Design review of a minibinder against an anti-anti-sigma factor

A single glutamine, a polar side chain flanked in sequence by two leucines, stands out in the binding site of this target, an anti-anti-sigma factor from Gammaproteobacteria. The site is mostly helical, and the binder is a 92-residue minibinder. All structures and outcomes here are computed predictions rather than measurements, and real binding may differ.

Target sequence: MRIRATEPFESADKSDKTPRENVMSHTALKLNLDGELSIREISTLHARLMDARTSEEPVTLDGEHVVRVDTPGLQLLASFVSERASCGRQTSWSAASAALRDGARLLGLESLLALDSLQTDSETH

Starting binder sequence: SKKSFIKESKKILKKASKIFKQQYKLIKGIKKGTKSEKDLKKPQKKLQKLIKKNAKNIFKYYEGVANSPDLVEKAKEILGEPGIIERIVENN

Predicted complex (target, then binder):
Amino acid sequence: MRIRATEPFESADKSDKTPRENVMSHTALKLNLDGELSIREISTLHARLMDARTSEEPVTLDGEHVVRVDTPGLQLLASFVSERASCGRQTSWSAASAALRDGARLLGLESLLALDSLQTDSETH
Amino acid sequence: SKKSFIKESKKILKKASKIFKQQYKLIKGIKKGTKSEKDLKKPQKKLQKLIKKNAKNIFKYYEGVANSPDLVEKAKEILGEPGIIERIVENN
Repeated sequence: MRIRATEPFESADKSDKTPRENVMSHTALKLNLDGELSIREISTLHARLMDARTSEEPVTLDGEHVVRVDTPGLQLLASFVSERASCGRQTSWSAASAALRDGARLLGLESLLALDSLQTDSETH
Repeated sequence: SKKSFIKESKKILKKASKIFKQQYKLIKGIKKGTKSEKDLKKPQKKLQKLIKKNAKNIFKYYEGVANSPDLVEKAKEILGEPGIIERIVENN
């Protein structure tokens, strides 16, 4: 019975656990990107990014399933990350496919997309 | 206004298209072994500057595109062959 259910870990509010004041465990908002970052899917990509555009909380992008990119898709994504960075808002990656990394590298967008910090930290694989 | 937004967007997209064409030629040379990836540094820097300078307008432009099918067609015309990078990434 030591349920100790919620004692010292009781959150005051559901967003309370993830203020940025400390070492935060995980992101408050995760975006799973579709398989294509392209002009063909540009409306879907924009709508997904709009949900997170103004979030004051850190955003984590998951690009594990991206199999196809083109210049408009990467431009839109880079503009999202760059605008958030200019306002002091954090955007990071939990995963990125080879197609995404290669396209970003060839266009020179790794830094604007914050992909180079993922490469530096994970070091595996 | 919508006219001013479209005019600014066309300027940004034309600059992007010019950089893209330069990158495309260099990527073909890299595949043939006549160029190296460090030859991409100049157009990469130009693209970085373009996006960083215009991030808000680029995002806003694609909001208009998402809401207007005729702007999608204009964006395709300005960007040329948006699948060229896709094709290179898939085949290499």

The binder's second helix supplies most of the starting contacts. Each variant is built on the best design so far, the incumbent, and compared with it. Swaps are always in the binder and carry forward only when a variant becomes the incumbent.

The first variant combines Q44M, Q48H and A66H. Gln44 hydrogen-bonds to the backbone of target Arg105 and Leu106, Gln48 to that of Gly108, and Ala66 rests on target Ser43. Following these swaps, the binder is predicted to bind far more weakly. All three new side chains touch the target, but the backbone hydrogen bonds vanish. That loss may contribute, as may the added bulk at position 66.

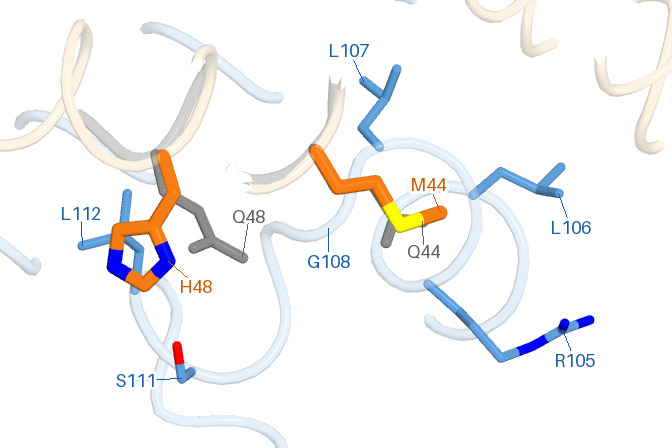
Q44M and Q48H, with old side chains in gray, new ones in orange, and target residues including Arg105, Leu106 and Gly108 in blue. Here and below, any dashes link polar atoms that lie close in one sampled model; only those that persist from model to model count as bonds in the text.

Next come Q48N and F59L. The first shortens the amide that reaches target Gly108, and the second replaces a ring nestled among target His46, Leu49, Met50, Arg53, Leu76 and Phe80. The computed call is binding much weakened relative to the incumbent. No reliable placement emerges, so new contacts cannot be read, though leucine plausibly underfills this largely hydrophobic pocket.

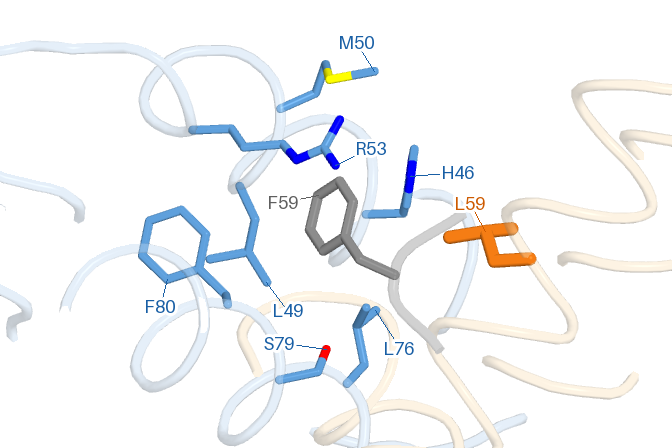
F59L laid onto the earlier design's pose, with target His46, Leu49, Leu76 and Phe80.

E37N and F59A change Glu37, which forms a salt bridge with target Arg105, and the same pocket residue. With this pair, the prediction is that the binder may well bind far less avidly. Its position on the target is again uncertain. A methyl group would presumably leave most of the pocket empty.

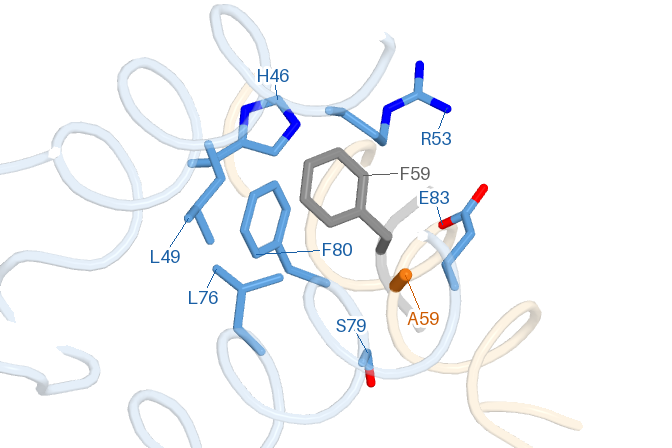
F59A with target His46, Leu49, Arg53, Leu76 and Phe80.

K52Q and I58H alter a lysine that grazes target Ser82 and an isoleucine lying against target Ser79. Given these swaps, predicted binding drops. Gln52 meets target Leu112 and His58 hydrogen-bonds to target Ser79, but binder Lys56 leaves target Glu83 and binder Glu90 loses its salt bridge to target Arg68. The local gains may come at the cost of fit elsewhere.

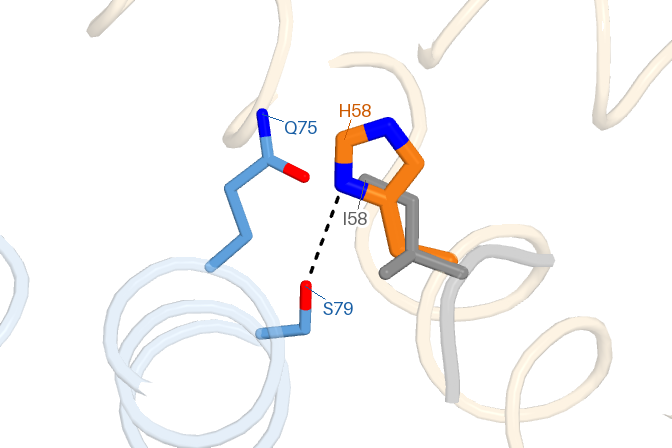
I58H with target Gln75 and Ser79.

A55Q and F59E replace Ala55, which sits against target Ser79 and Glu83, and the pocket phenylalanine. The modelled grip of this variant loosens sharply, and no dependable complex is found. Burying a carboxylate among leucines is likely costly, although the two swaps are not separated.

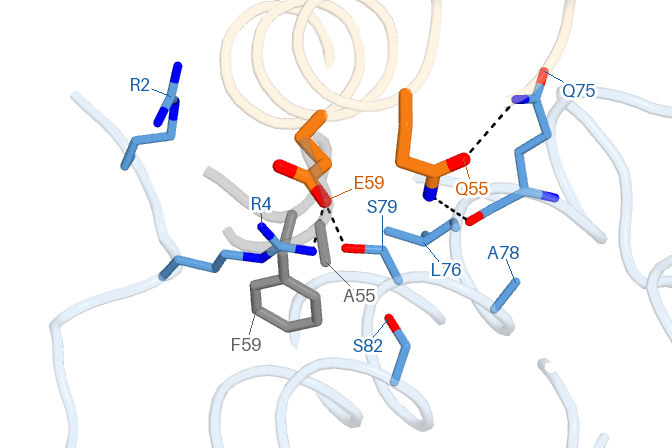
F59E and A55Q with target Gln75, Leu76, Ser79 and Ser82.

E37N now pairs with K76Q, changing the partner of target Arg105 and a third-helix lysine that skims target Ile39. Predicted binding holds steady versus the incumbent, which stays. Asn37 has no lasting contact, while Gln76 settles against target Ile39. The salt bridge looks dispensable, which points to F59A as the likelier cause of the earlier fall with E37N.

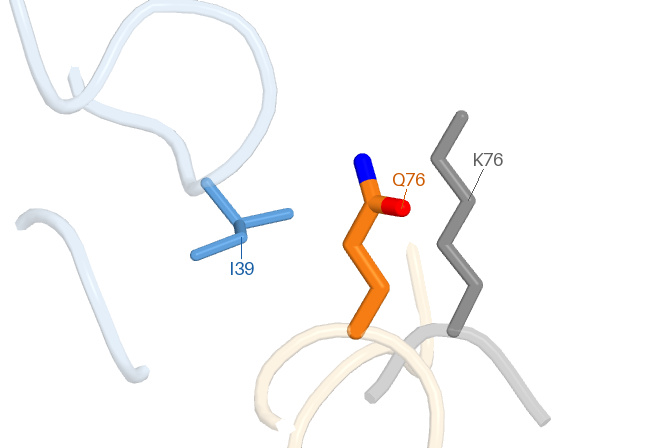
K76Q with target Ile39.

L47V and Y62W both lie on the second helix. Leu47 touches target Leu107 and Leu109, while Tyr62 contacts target Ile42 and Leu76 and hydrogen-bonds to Gln75, the site's lone glutamine. Following these swaps, the binder is expected to bind more weakly. Val47 hardly reaches its leucines, and Trp62 adds target Ile39 and Pro72 but lacks the hydrogen bond. Either loss could outweigh the broader ring.

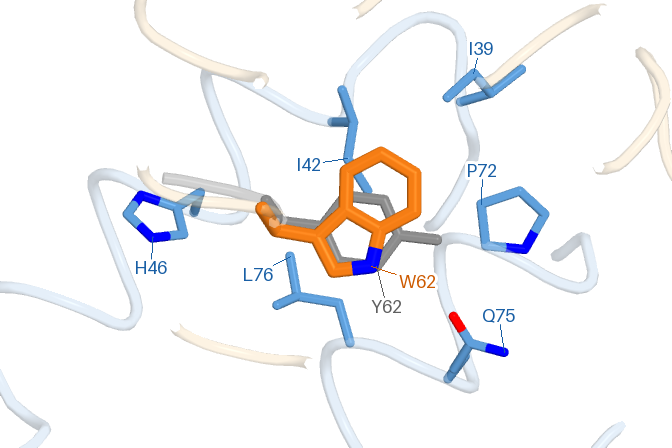
Y62W with target Ile39, Ile42, Pro72, Gln75 and Leu76.

Q44R and F59R put arginines in place of the glutamine bonded to target Arg105 and Leu106 and the ring in the pocket. The computed verdict is greatly weakened binding relative to the incumbent. The binder has no trustworthy pose, and a charged side chain probably suits the pocket poorly.

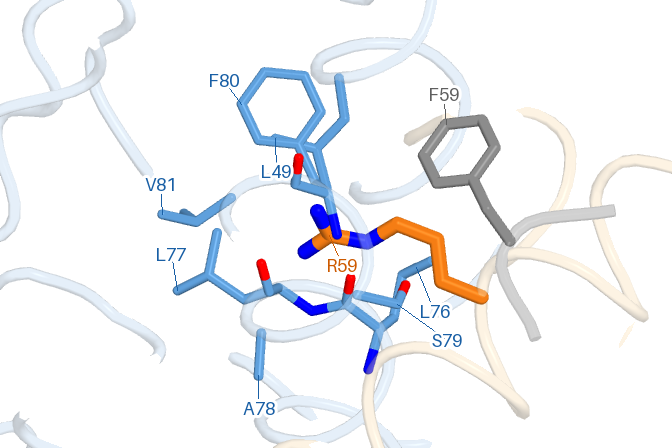
F59R superposed on the earlier design's pose, with target Leu49, Leu76 and Phe80.

Q44Y, Q48K and I85V replace both backbone-binding glutamines and a loop isoleucine that touches target Leu107. With these, the modelled binder may well bind just as before, and the incumbent remains. Tyr44 lies against target Leu107 and Gly108, Lys48 hydrogen-bonds to target Ser111, and Val85 makes no consistent contact. Binder Ala66 also gains a backbone hydrogen bond to target Ser43. The glutamines thus seem replaceable when other contacts compensate.

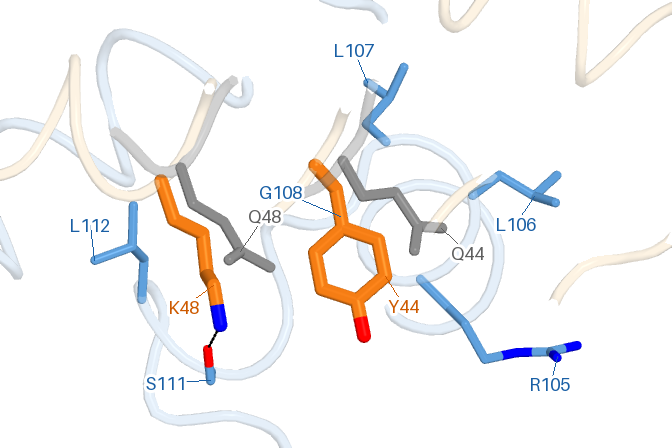
Q44Y and Q48K with target Leu107, Gly108 and Ser111.

F20M and F59R remove two rings, one on the first helix against target Thr71 and one in the pocket. Given these swaps, predicted binding drops steeply. The complex is too uncertain to interpret, but the recurrence of F59R makes it the stronger suspect.

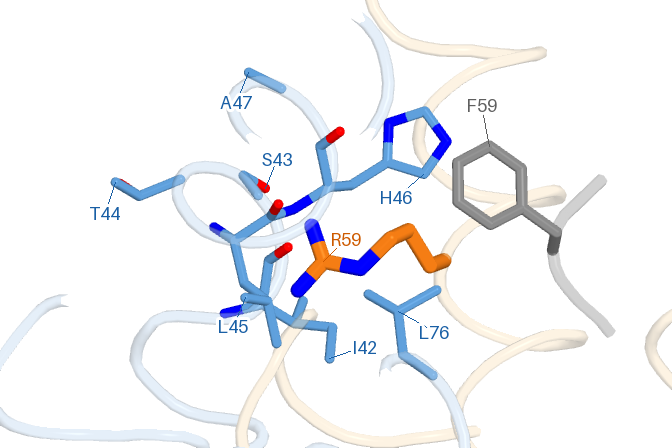
F59R overlaid on the earlier design's pose, with target Ile42, His46 and Leu76.

L47M and F59H change the leucine beside target Leu107 and Leu109 and, again, the pocket residue. This variant's predicted grip loosens greatly. Met47 keeps both leucine contacts, whereas His59 engages only target Arg53, with a hydrogen bond. A smaller, polar ring apparently cannot stand in for phenylalanine's hydrophobic bulk.

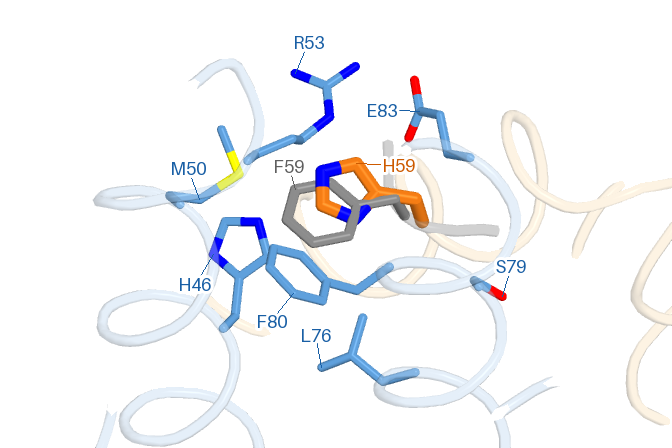
F59H with target His46, Met50, Arg53 and Phe80.

V72Y and V89P replace a third-helix valine with no regular target contact and a loop valine that touches target Ala99 and Asp102. Predicted binding improves over the incumbent, and this variant takes its place. Tyr72 reaches target Ile39 and Ile42, while Pro89 has no stable contact and the salt bridge from binder Glu90 to target Arg68 disappears. Covering the two isoleucines is a plausible gain, though proline may also reshape the loop.

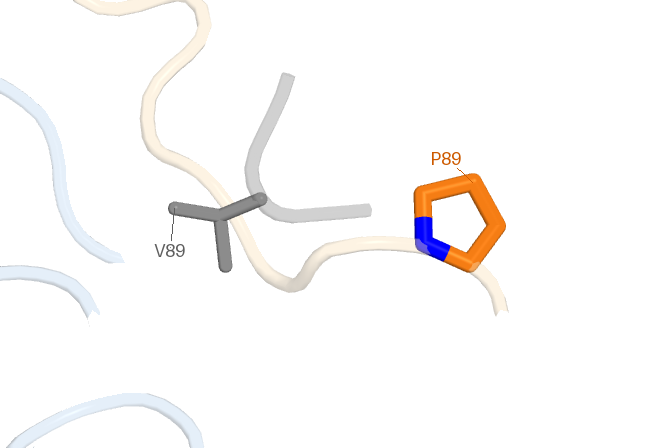
V89P, with the old binder laid onto the new pose and no target residue near enough to draw.

On that background, L40V and E63F alter a leucine that now only brushes target Leu106 and a glutamate against target His46. Following these swaps, the binder is predicted to bind more weakly. Val40 falls out of contact, and Phe63 still meets only target His46. These small contact changes do not clearly explain the result.

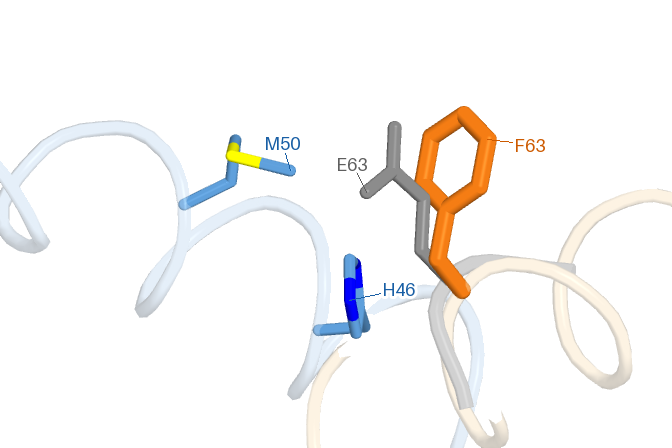
E63F with target His46 and Met50.

E37R and A55E reverse the charge facing target Arg105 and enlarge an alanine now touching target Ser79, Ser82 and Glu83. The computed call is improved binding, making this the incumbent. Glu55 hydrogen-bonds to target Ser82 and Ser86, while Arg37 gives up the salt bridge and just grazes target Leu106. Serine hydroxyls are good partners for a carboxylate, so A55E is the likelier contributor, though it is not tested alone.

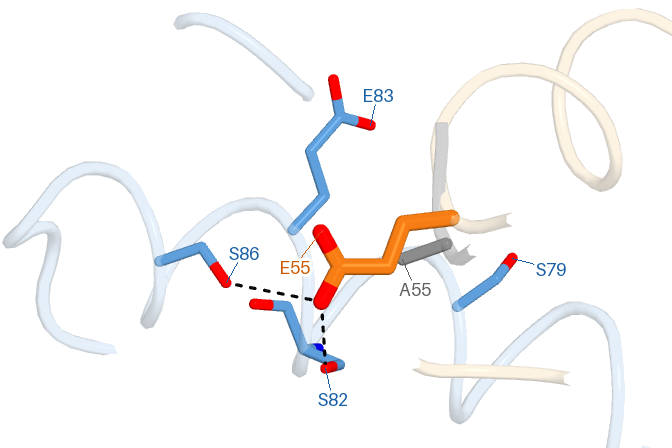
A55E with target Ser79, Ser82, Glu83 and Ser86.

K52Y, K76V and I84F come together. In the incumbent, Lys52 rests on target Leu112, Lys76 skims target Ile39, and Ile84 lies against target Arg68. With these swaps, the prediction is that the binder may well bind more avidly, and all three carry forward. The new side chains touch the target only lightly, but the backbone of binder Gly83 gains hydrogen bonds to target Thr71, while binder Gln23 leaves target Leu107 and binder Tyr72 leaves target Ile39. The benefit may be indirect, through a reseated backbone.

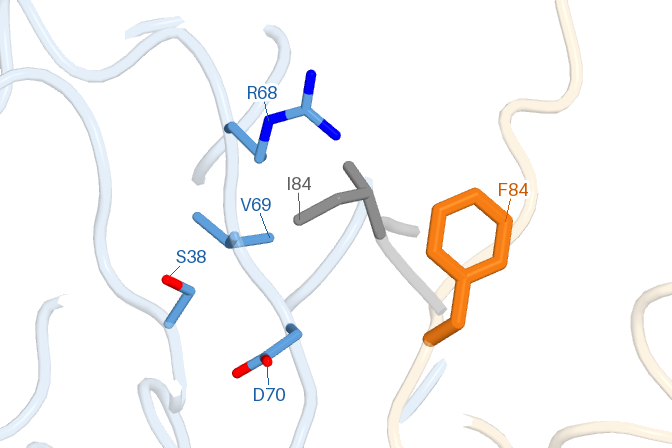
I84F with target Ser38, Arg68, Val69 and Asp70.

F59R, Y62F and L79Y change the pocket ring, the tyrosine bonded to target Gln75 and a leucine on target Pro72. Given these swaps, modelled binding drops far below the incumbent's. Arg59 trades the pocket for a salt bridge with target Glu83, Phe62 loses the hydrogen bond, and Tyr79 adds target Ile39. The bonds from binder Glu55 to target Ser86 and between the backbones of binder Gly83 and target Thr71 also go. A salt bridge seems poor compensation for a vacated pocket.

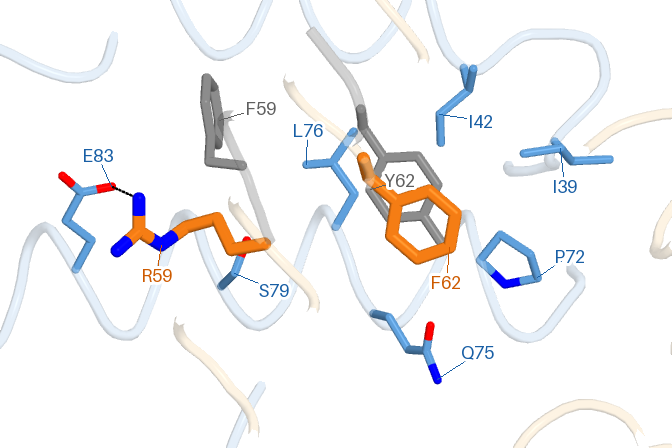
Y62F and F59R with target Ile39, Pro72, Gln75, Leu76 and Glu83.

The best design overall carries E37R, K52Y, A55E, V72Y, K76V, I84F and V89P. It is predicted to bind far better than the start, with a confidently modelled interface.

Final binder sequence: SKKSFIKESKKILKKASKIFKQQYKLIKGIKKGTKSRKDLKKPQKKLQKLIYKNEKNIFKYYEGVANSPDLYEKAVEILGEPGFIERIPENN

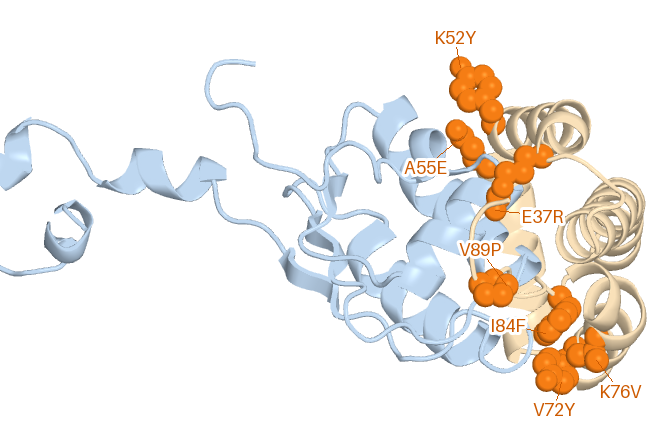
The whole final complex, with the target in pale blue, the binder in pale orange and side chains that differ from the start as orange spheres.

The predictions favor, above all, phenylalanine at binder position 59, in the pocket lined by target Leu49, Met50, Leu76 and Phe80. Every variant with a smaller, polar or charged residue there fares far worse, although each also carries other swaps. With less evidence, they favor Tyr62, whose hydroxyl reaches target Gln75, a full-length hydrophobic side chain at 47 against target Leu107 and Leu109, and glutamate at 55 facing target Ser82 and Ser86. Binder Ile51 packs broadly in the middle of the site but is never varied.

Toward the edges, the predictions favor hydrogen-bonding side chains at binder positions 44 and 48, though not necessarily glutamines. They are also consistent with benefits from tyrosine at 72, whose contacts do not persist in the final model, and from a backbone at 83 that meets target Thr71. Salt bridges to target Arg105 and Arg68 appear expendable. The moves to avoid are shortening the binder's leucines at 40 and 47, tentatively, and trading the hydrophobic fit at 59 for a polar contact.